# Side chains at the interface of a minibinder and nucleoside diphosphate kinase

The target was a bacterial nucleoside diphosphate kinase.

Target sequence: MEQTLVLIKPDAVQRGLVGKIISRFEEKGLKITALKMEQISQERAEAHYREHRGKAFYQDLIEFITSGPLVAMILQGPGAIETVRRLMGDTAGTTPGTIRGDWAEGLTRNLVHGSDSPESAAREIEIFFG

Starting binder sequence: MSENSYYFNRFAKIFYRLHRKARLEVIASGNDANKKAILRLLKKLLKEELASDPDGEKYLKFVNVNEEKDIDISEKFF

Predicted complex (target, then binder):
């Protein structure tokens, strides 16, 4: 059964949105198979964002994702990767009913991450849960 | 706060506002499959906004709107 890695980012944790966000995933029938809260190390953040290394905003991404506790989860279900990405909504937050459409406040303060492919899911699950 | 973080925070607010505007305007035209139209409109809006901003040149390192290639979409910020 397909698995995906989900992060509830430090901005969502600070704003008290963790329960609301988890509820959205469970309402769509996704099963939580792993869940933890942690403030991740710089090394783990760098592994997660490796494709952005060298970009002008890279250090700001690292600083943001390590700025406080996040919730890491493994979600499971048929088509879980696409389902999570659809529930997250677009980065401009324009779709009502999505997590970002309902609550996102900015470009980097965008609440959630979900893996974008089976390859990325396997890699990201290893980074956060391996 | 570093100088880079200061300008990135200001850029991020501008980018988010204009990306949202561009996306809503294209959606209102009735074609959600038109991602290239969103990016072209966003590039146009950013170019105009940065040209009028006294700090506009400081933002080009985050996205260079004067290049001919399409803007790298912000989805990579997560």
């Amino acid at each position: 059964m397909e698995q995906t890695l989900v992060l509830i980012k430090p901005d969502a944790v600070q704003r008290g949105l963790v329960g609301k966000i988890i509820s959205r995933f469970e309402e769509k029938g996704l099963k939580i198979t792993a869940l933890k809260m942690e403030q991740i190390s710089q090394e783990r953040a760098e592994a997660h964002y490796r494709e952005h290394r060298g970009k002008a905003f890279y250090q700001d991404l690292i600083e943001f994702i390590t700025s406080g506790p996040l919730v890491a989860m493994i979600l499971q279900g048929p088509g879980a990767i696409e389902t999570v990405r659809r529930l997250m909504g677009d980065t401009a937050g324009t779709t009502p009913g999505t997590i970002r459409g309902d609550w996102a406040e900015g470009l980097t303060r965008n609440l959630v991450h979900g893996s974008d492919s089976p390859e990325s899911a396997a890699r990201e699950i290893e980074i956060f849960f391996g | 706060m570093s100088e880079n973080s200061y300008y990135f925070n200001r850029f991020a607010k501008i980018f988010y506002r204009l990306h949202r505007k561009a996306r809503l305007e294209v959606i209102a035209s009735g074609n959600d499959a038109n991602k290239k139209a969103i990016l072209r409109l966003l590039k146009k809006l950013l170019k105009e906004e940065l040209a009028s901003d006294p700090d506009g040149e400081k933002y080009l390192k985050f996205v260079n709107v004067n290049e001919e290639k399409d803007i790298d979409i912000s989805e990579k910020f997560f």

All structures and outcomes described here were predicted by computation, and none was checked by experiment.

## Contacts made by helix 1

The first design carried R20S in the binder's helix 1, where Arg20 hydrogen-bonded to the backbone of the target's Ala92 and Gly93. It ranked lower than the starting design. The variant could not be placed reliably on the target, perhaps because serine was too short to reach that loop.

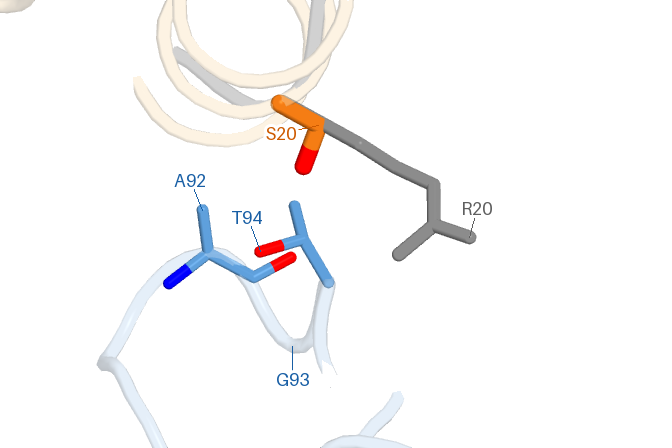
R20S overlaid on the earlier pose near target Ala92, Gly93 and Thr94, with the old side chain gray, the new one orange and target residues blue. Each close-up shows one of several predicted models, with close polar atoms joined by dashes; a bond that most other predictions lack is treated as absent in the text.

R20Y replaced the same arginine, and its backbone hydrogen bonds, with tyrosine. This was also a poorer predicted binder than the start, and its position on the target was uncertain. Size alone apparently did not suffice, since a rigid ring cannot present hydrogen-bond donors to backbone carbonyls as a flexible arginine can.

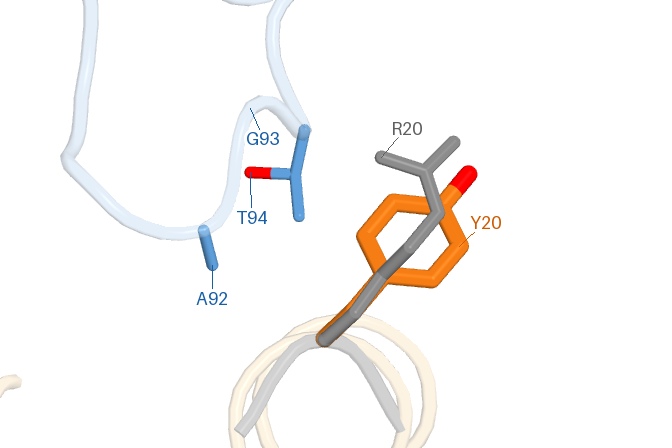
R20Y overlaid on the earlier pose, beside target Ala92, Gly93 and Thr94.

Near the beginning of helix 1, S5M changed a serine that hydrogen-bonded to the target's Asp60. The design scored below the start. No convincing complex emerged, possibly because methionine had no hydroxyl to offer the aspartate.

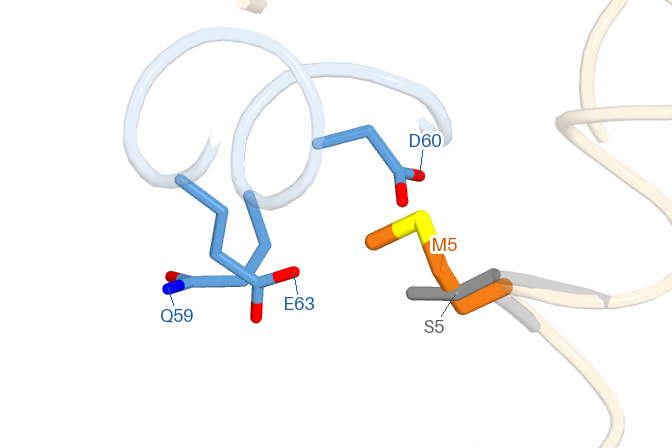
S5M overlaid on the earlier pose, near target Gln59, Asp60 and Glu63.

The next design paired F15I with R20V. The binder's Phe15 lay against target Leu107, while Arg20 held the backbone of target Ala92 and Gly93. The pair ranked worse than the start and gave no dependable binding mode. Losing arginine could have been enough, given the earlier swaps there, so the effect of Ile15 remained unknown.

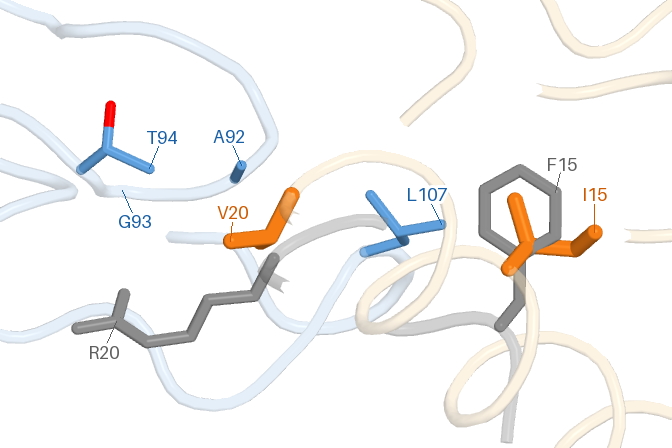
R20V and F15I with target Ala92, Gly93, Thr94 and Leu107.

## Helix 4 and the target's Phe57

In the binder's helix 4, F77A removed a ring that rested on the target's Phe57 and Leu61. The design ranked far higher than the start and became the best design so far. Ala77 sat against target His52 and Phe57. Elsewhere, the binder's Phe78 reached target Phe57, its Lys76 formed a salt bridge with target Asp116, and its Arg20 settled against target Ala92. The bulky ring had probably kept the end of the binder from seating well, so that a smaller side chain allowed its neighbours to engage.

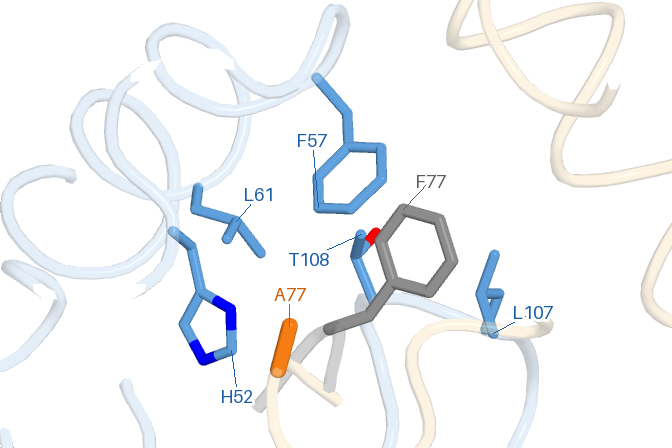
F77A among target His52, Phe57, Leu61, Leu107 and Thr108.

With Ala77 retained, S74F replaced a helix 4 serine that hydrogen-bonded to target Lys55 and touched target Phe57. The result was a better predicted binder, and the best design so far now carried both F77A and S74F. Phe74 contacted the target's Phe57 and Leu107, suggesting that this nonpolar patch suited a ring more than a hydroxyl. The binder's Tyr16 and Phe62 gained contacts with target Leu107 and Phe57, respectively, and its Glu75 hydrogen-bonded to target Thr91, although the salt bridge from Lys76 was lost.

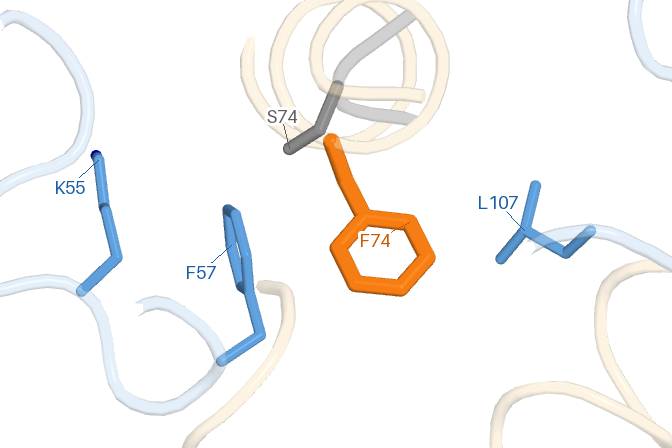
S74F beside target Lys55, Phe57 and Leu107.

## Along helix 1 and across to helix 3

F8K put lysine in place of a helix 1 phenylalanine that leaned on the target's Phe57 and Asp60. It scored far below the best design so far, with no trustworthy placement on the target. Any attraction between lysine and the aspartate seemingly failed to make up for losing the ring and bringing a charge next to nonpolar surface.

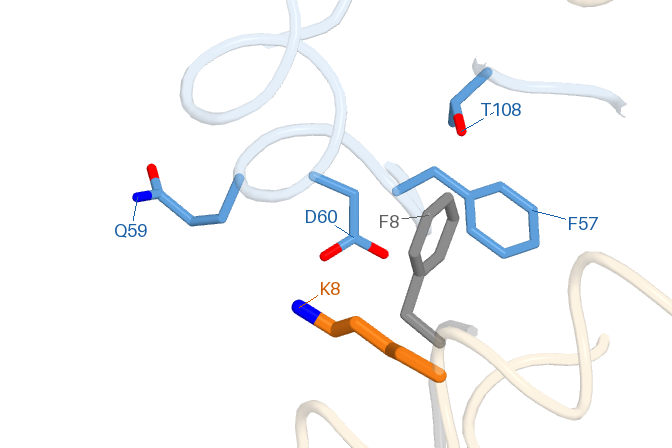
F8K with target Phe57, Gln59, Asp60 and Thr108.

One turn along, A12L enlarged an alanine that touched target Leu107. This design ranked far worse. Leu12 reached both Leu107 and Thr108 of the target, but the binder's Arg20 lost its contact with target Thr94. The extra bulk may have nudged helix 1 out of position, gaining a local contact at the expense of the overall fit.

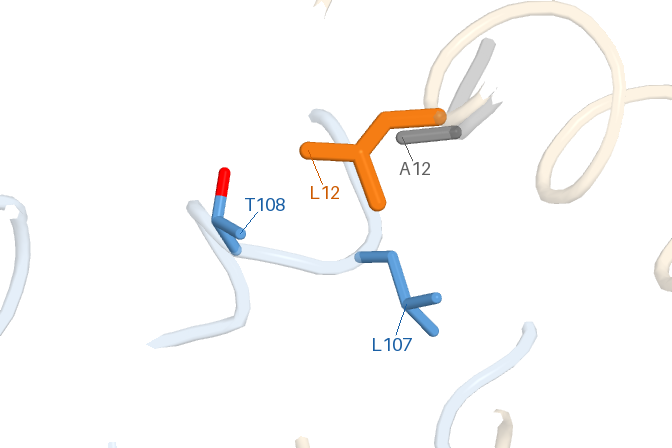
A12L next to target Leu107 and Thr108.

R23N and K61Y were tried together. In helix 1, Arg23 lay against the target's Asp90 and Thr94, making a salt bridge to the former and a hydrogen bond to the latter. In helix 3, Lys61 touched target Ala56. The combination was a much poorer predicted binder, and its arrangement on the target was unresolved. Each swap removed a long, positively charged side chain, and either or both could have been responsible.

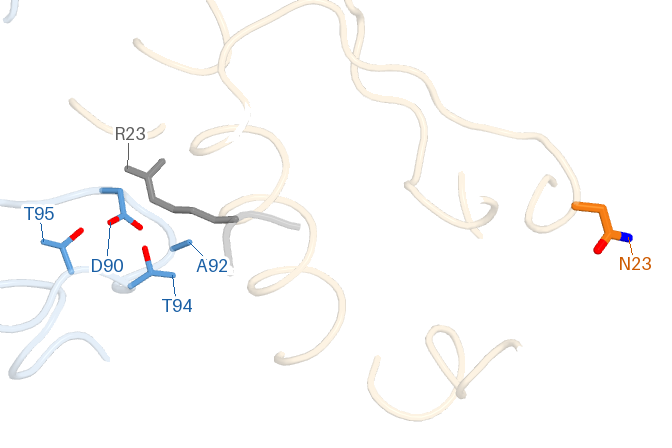
R23N overlaid on the earlier pose, near target Asp90, Ala92, Thr94 and Thr95.

S5Y returned to the binder serine that hydrogen-bonded to target Asp60. It ranked far lower than the best design so far. Tyr5 lay along the target's Asp60 and Glu63 without that bond, and the binder's Asn4 lost its hydrogen bond to the backbone of target Ala56. Together with S5M, this suggested that the position needed a small hydrogen-bond donor.

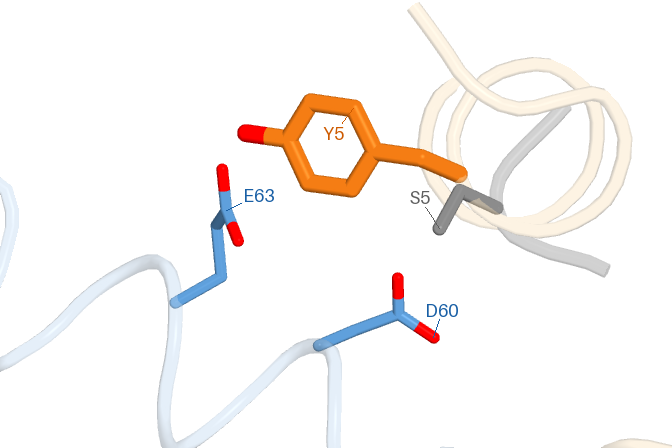
S5Y beside target Asp60 and Glu63.

Farther along helix 1, L24R exchanged a leucine resting on target Thr94 for arginine. The design ranked much worse. Arg24 found no lasting partner on the target, and the binder's Ala12 lost touch with target Leu107. Leucine's compact nonpolar surface probably fitted the threonine better and helped keep the helix seated.

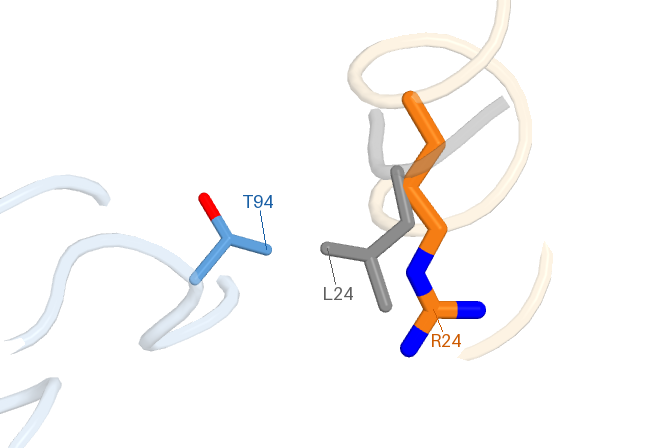
L24R near target Thr94.

## The binder's C-terminal end and the target loop around Thr91

E75A shortened a helix 4 glutamate that touched and hydrogen-bonded to target Thr91. The design ranked about level with the best design so far, and the swap was not kept. Ala75 only grazed the target's Thr91 and Leu107. The glutamate's hydrogen bond had apparently contributed little, as can happen when a polar group is equally well satisfied by water.

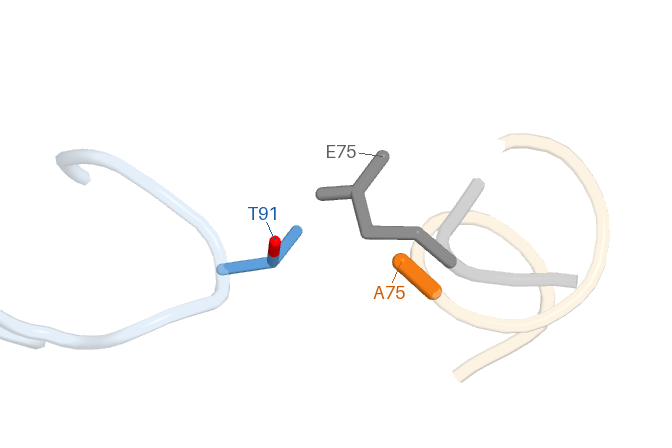
E75A beside target Thr91.

F78S changed the binder's terminal residue, whose ring nestled among target Phe57, Leu61, Leu107 and Thr108 while its backbone hydrogen-bonded to target Lys9 and Asn110. It scored far below the best design so far. Ser78 hydrogen-bonded to target Asn110 and, through its backbone, to target His113, but the ring's contacts were gone. The binder's Arg20 and Glu75 also stopped resting against target Thr94 and Thr91, respectively. Polar bonds seemed a poor substitute for filling this largely hydrophobic pocket.

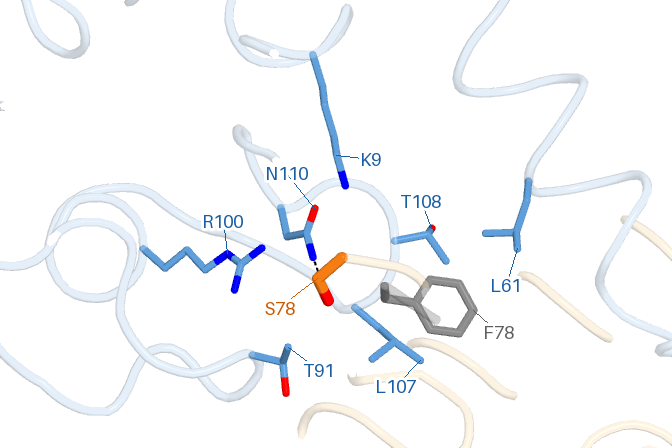
F78S among target Lys9, Leu61, Leu107, Thr108 and Asn110.

Back in helix 1, R23H replaced the arginine that made a salt bridge with target Asp90 and a hydrogen bond with target Thr94. The ranking was essentially unchanged, and Arg23 stayed. His23 lacked the salt bridge but kept the hydrogen bond and touched the target's Asp90, Ala92 and Thr94. Fit and hydrogen bonding therefore appeared to matter more here than a full positive charge.

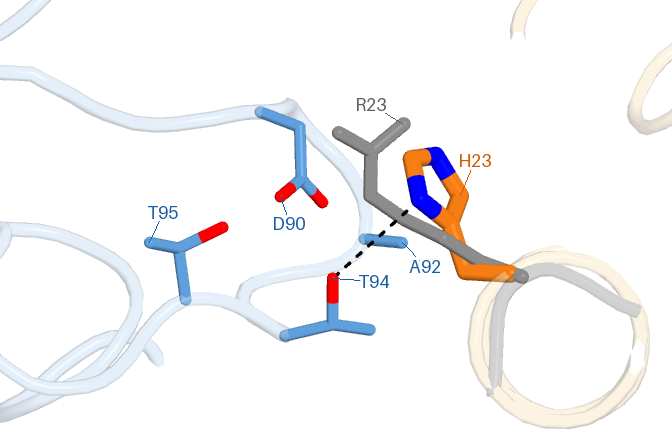
R23H with target Asp90, Ala92, Thr94 and Thr95.

Another design combined H19T and F78T. The binder's His19 touched target Ala92, and its Phe78 occupied the pocket lined by target Phe57, Leu61, Leu107 and Thr108. This was a far poorer predicted binder, for which no reliable complex was obtained. Losing the terminal ring was a plausible cause in light of F78S, though the share due to Thr19 could not be separated.

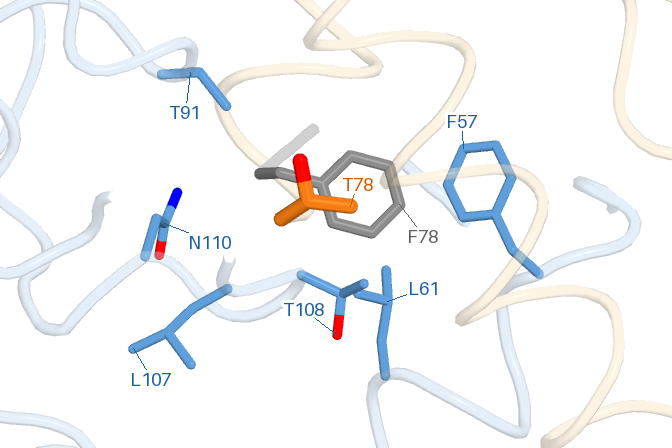
F78T among target Phe57, Leu61, Leu107, Thr108 and Asn110.

## Around the target's Ala56, Thr91 and Thr94

L24Q and F62W altered the helix 1 leucine on target Thr94 and a helix 3 phenylalanine on target Ala56 and Phe57. The design ranked far lower than the best design so far. Gln24 made only glancing contact with the threonine, while Trp62 kept the old ring's partners and added a hydrogen bond to target Asp60. However, the binder's Asn4 and Ser5 lost their bonds to that aspartate, and Asn4 also lost its bond to the backbone of target Ala56. Tryptophan may have displaced this network, but neither swap was tested alone.

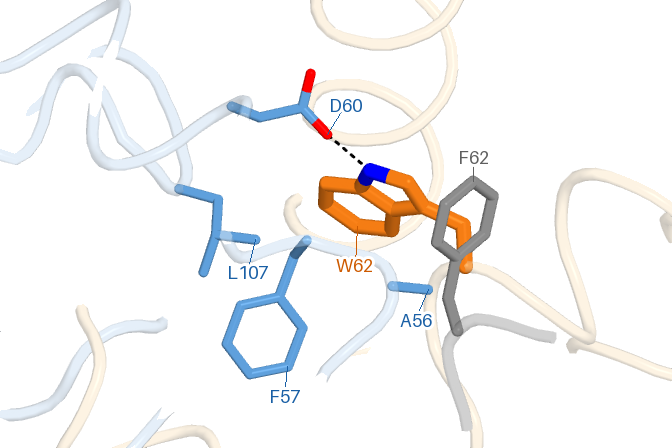
F62W with target Ala56, Phe57, Asp60 and Leu107.

K61F placed phenylalanine where the binder's Lys61 lay against target Ala56. It ranked much worse, and its position on the target could not be established. The design containing K61Y had behaved similarly, so an aromatic ring seemed unsuitable here, although the lysine's modest contact did not explain so large an effect.

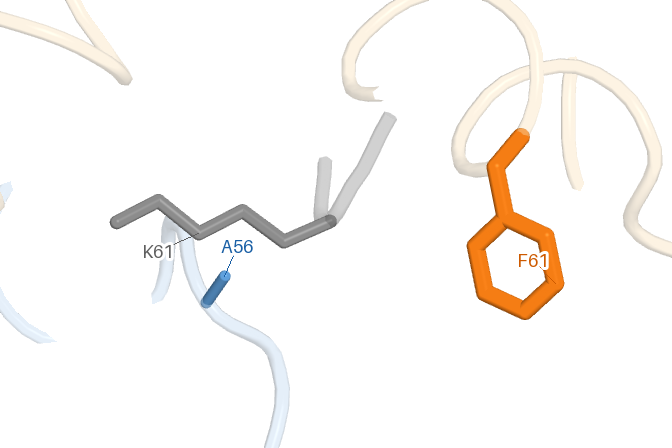
K61F overlaid on the earlier pose, beside target Ala56.

E67D and E75I changed two binder glutamates. Glu67 lay in a loop without persistent target contact, while Glu75 touched and hydrogen-bonded to target Thr91. The pair scored above the best design so far, and both swaps were kept. Asp67 still had no stable partner on the target, Ile75 rested against target Thr91, and the binder's Asp70 gained a salt bridge with target Lys55. Isoleucine may have covered the threonine's methyl group better than glutamate or alanine had, but the gain could not be assigned to either swap.

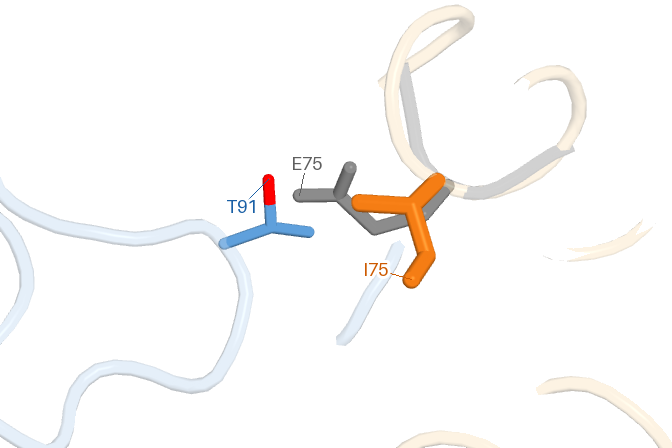
E75I next to target Thr91.

## The interface as a whole

The best design overall carried E67D, S74F, E75I and F77A. It ranked far higher than the start, and its interface was predicted with confidence.

Final binder sequence: MSENSYYFNRFAKIFYRLHRKARLEVIASGNDANKKAILRLLKKLLKEELASDPDGEKYLKFVNVNDEKDIDIFIKAF

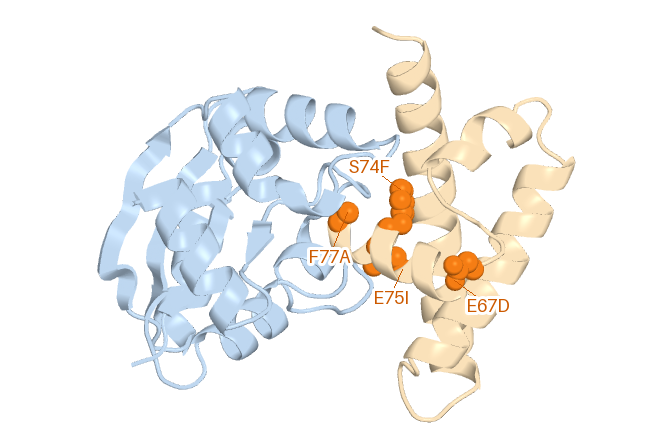
The whole final complex, with the target pale blue, the binder pale orange and the side chains that differ from the start shown as orange spheres.

The predictions favored a binder that covered the target's hydrophobic surface around Phe57, Leu61 and Leu107 with well-placed rings. That meant phenylalanine at binder positions 8, 74 and 78, alongside small alanines at 12 and 77. The backbone of Phe78 also hydrogen-bonded to the target's Lys9, Arg100 and Asn110 in the final model.

Around this core, the predictions favored a small donor at binder position 5 for target Asp60, arginine at 20 for the backbone of target Ala92 and Gly93, leucine at 24 against target Thr94, and lysine at 61 beside target Ala56. Binder position 23 accepted arginine or histidine. Position 75 did not need its hydrogen bond, and isoleucine there was favored in combination with Asp67.

The binder changes to avoid, by these predictions, were bulk at 5, 12 or 77, positive charge at 8 or 24, a ring at 61, a small polar residue at 78, and the loss of Arg20. A new local contact was no guarantee of better predicted binding, particularly when contacts elsewhere along helix 1 were lost with it.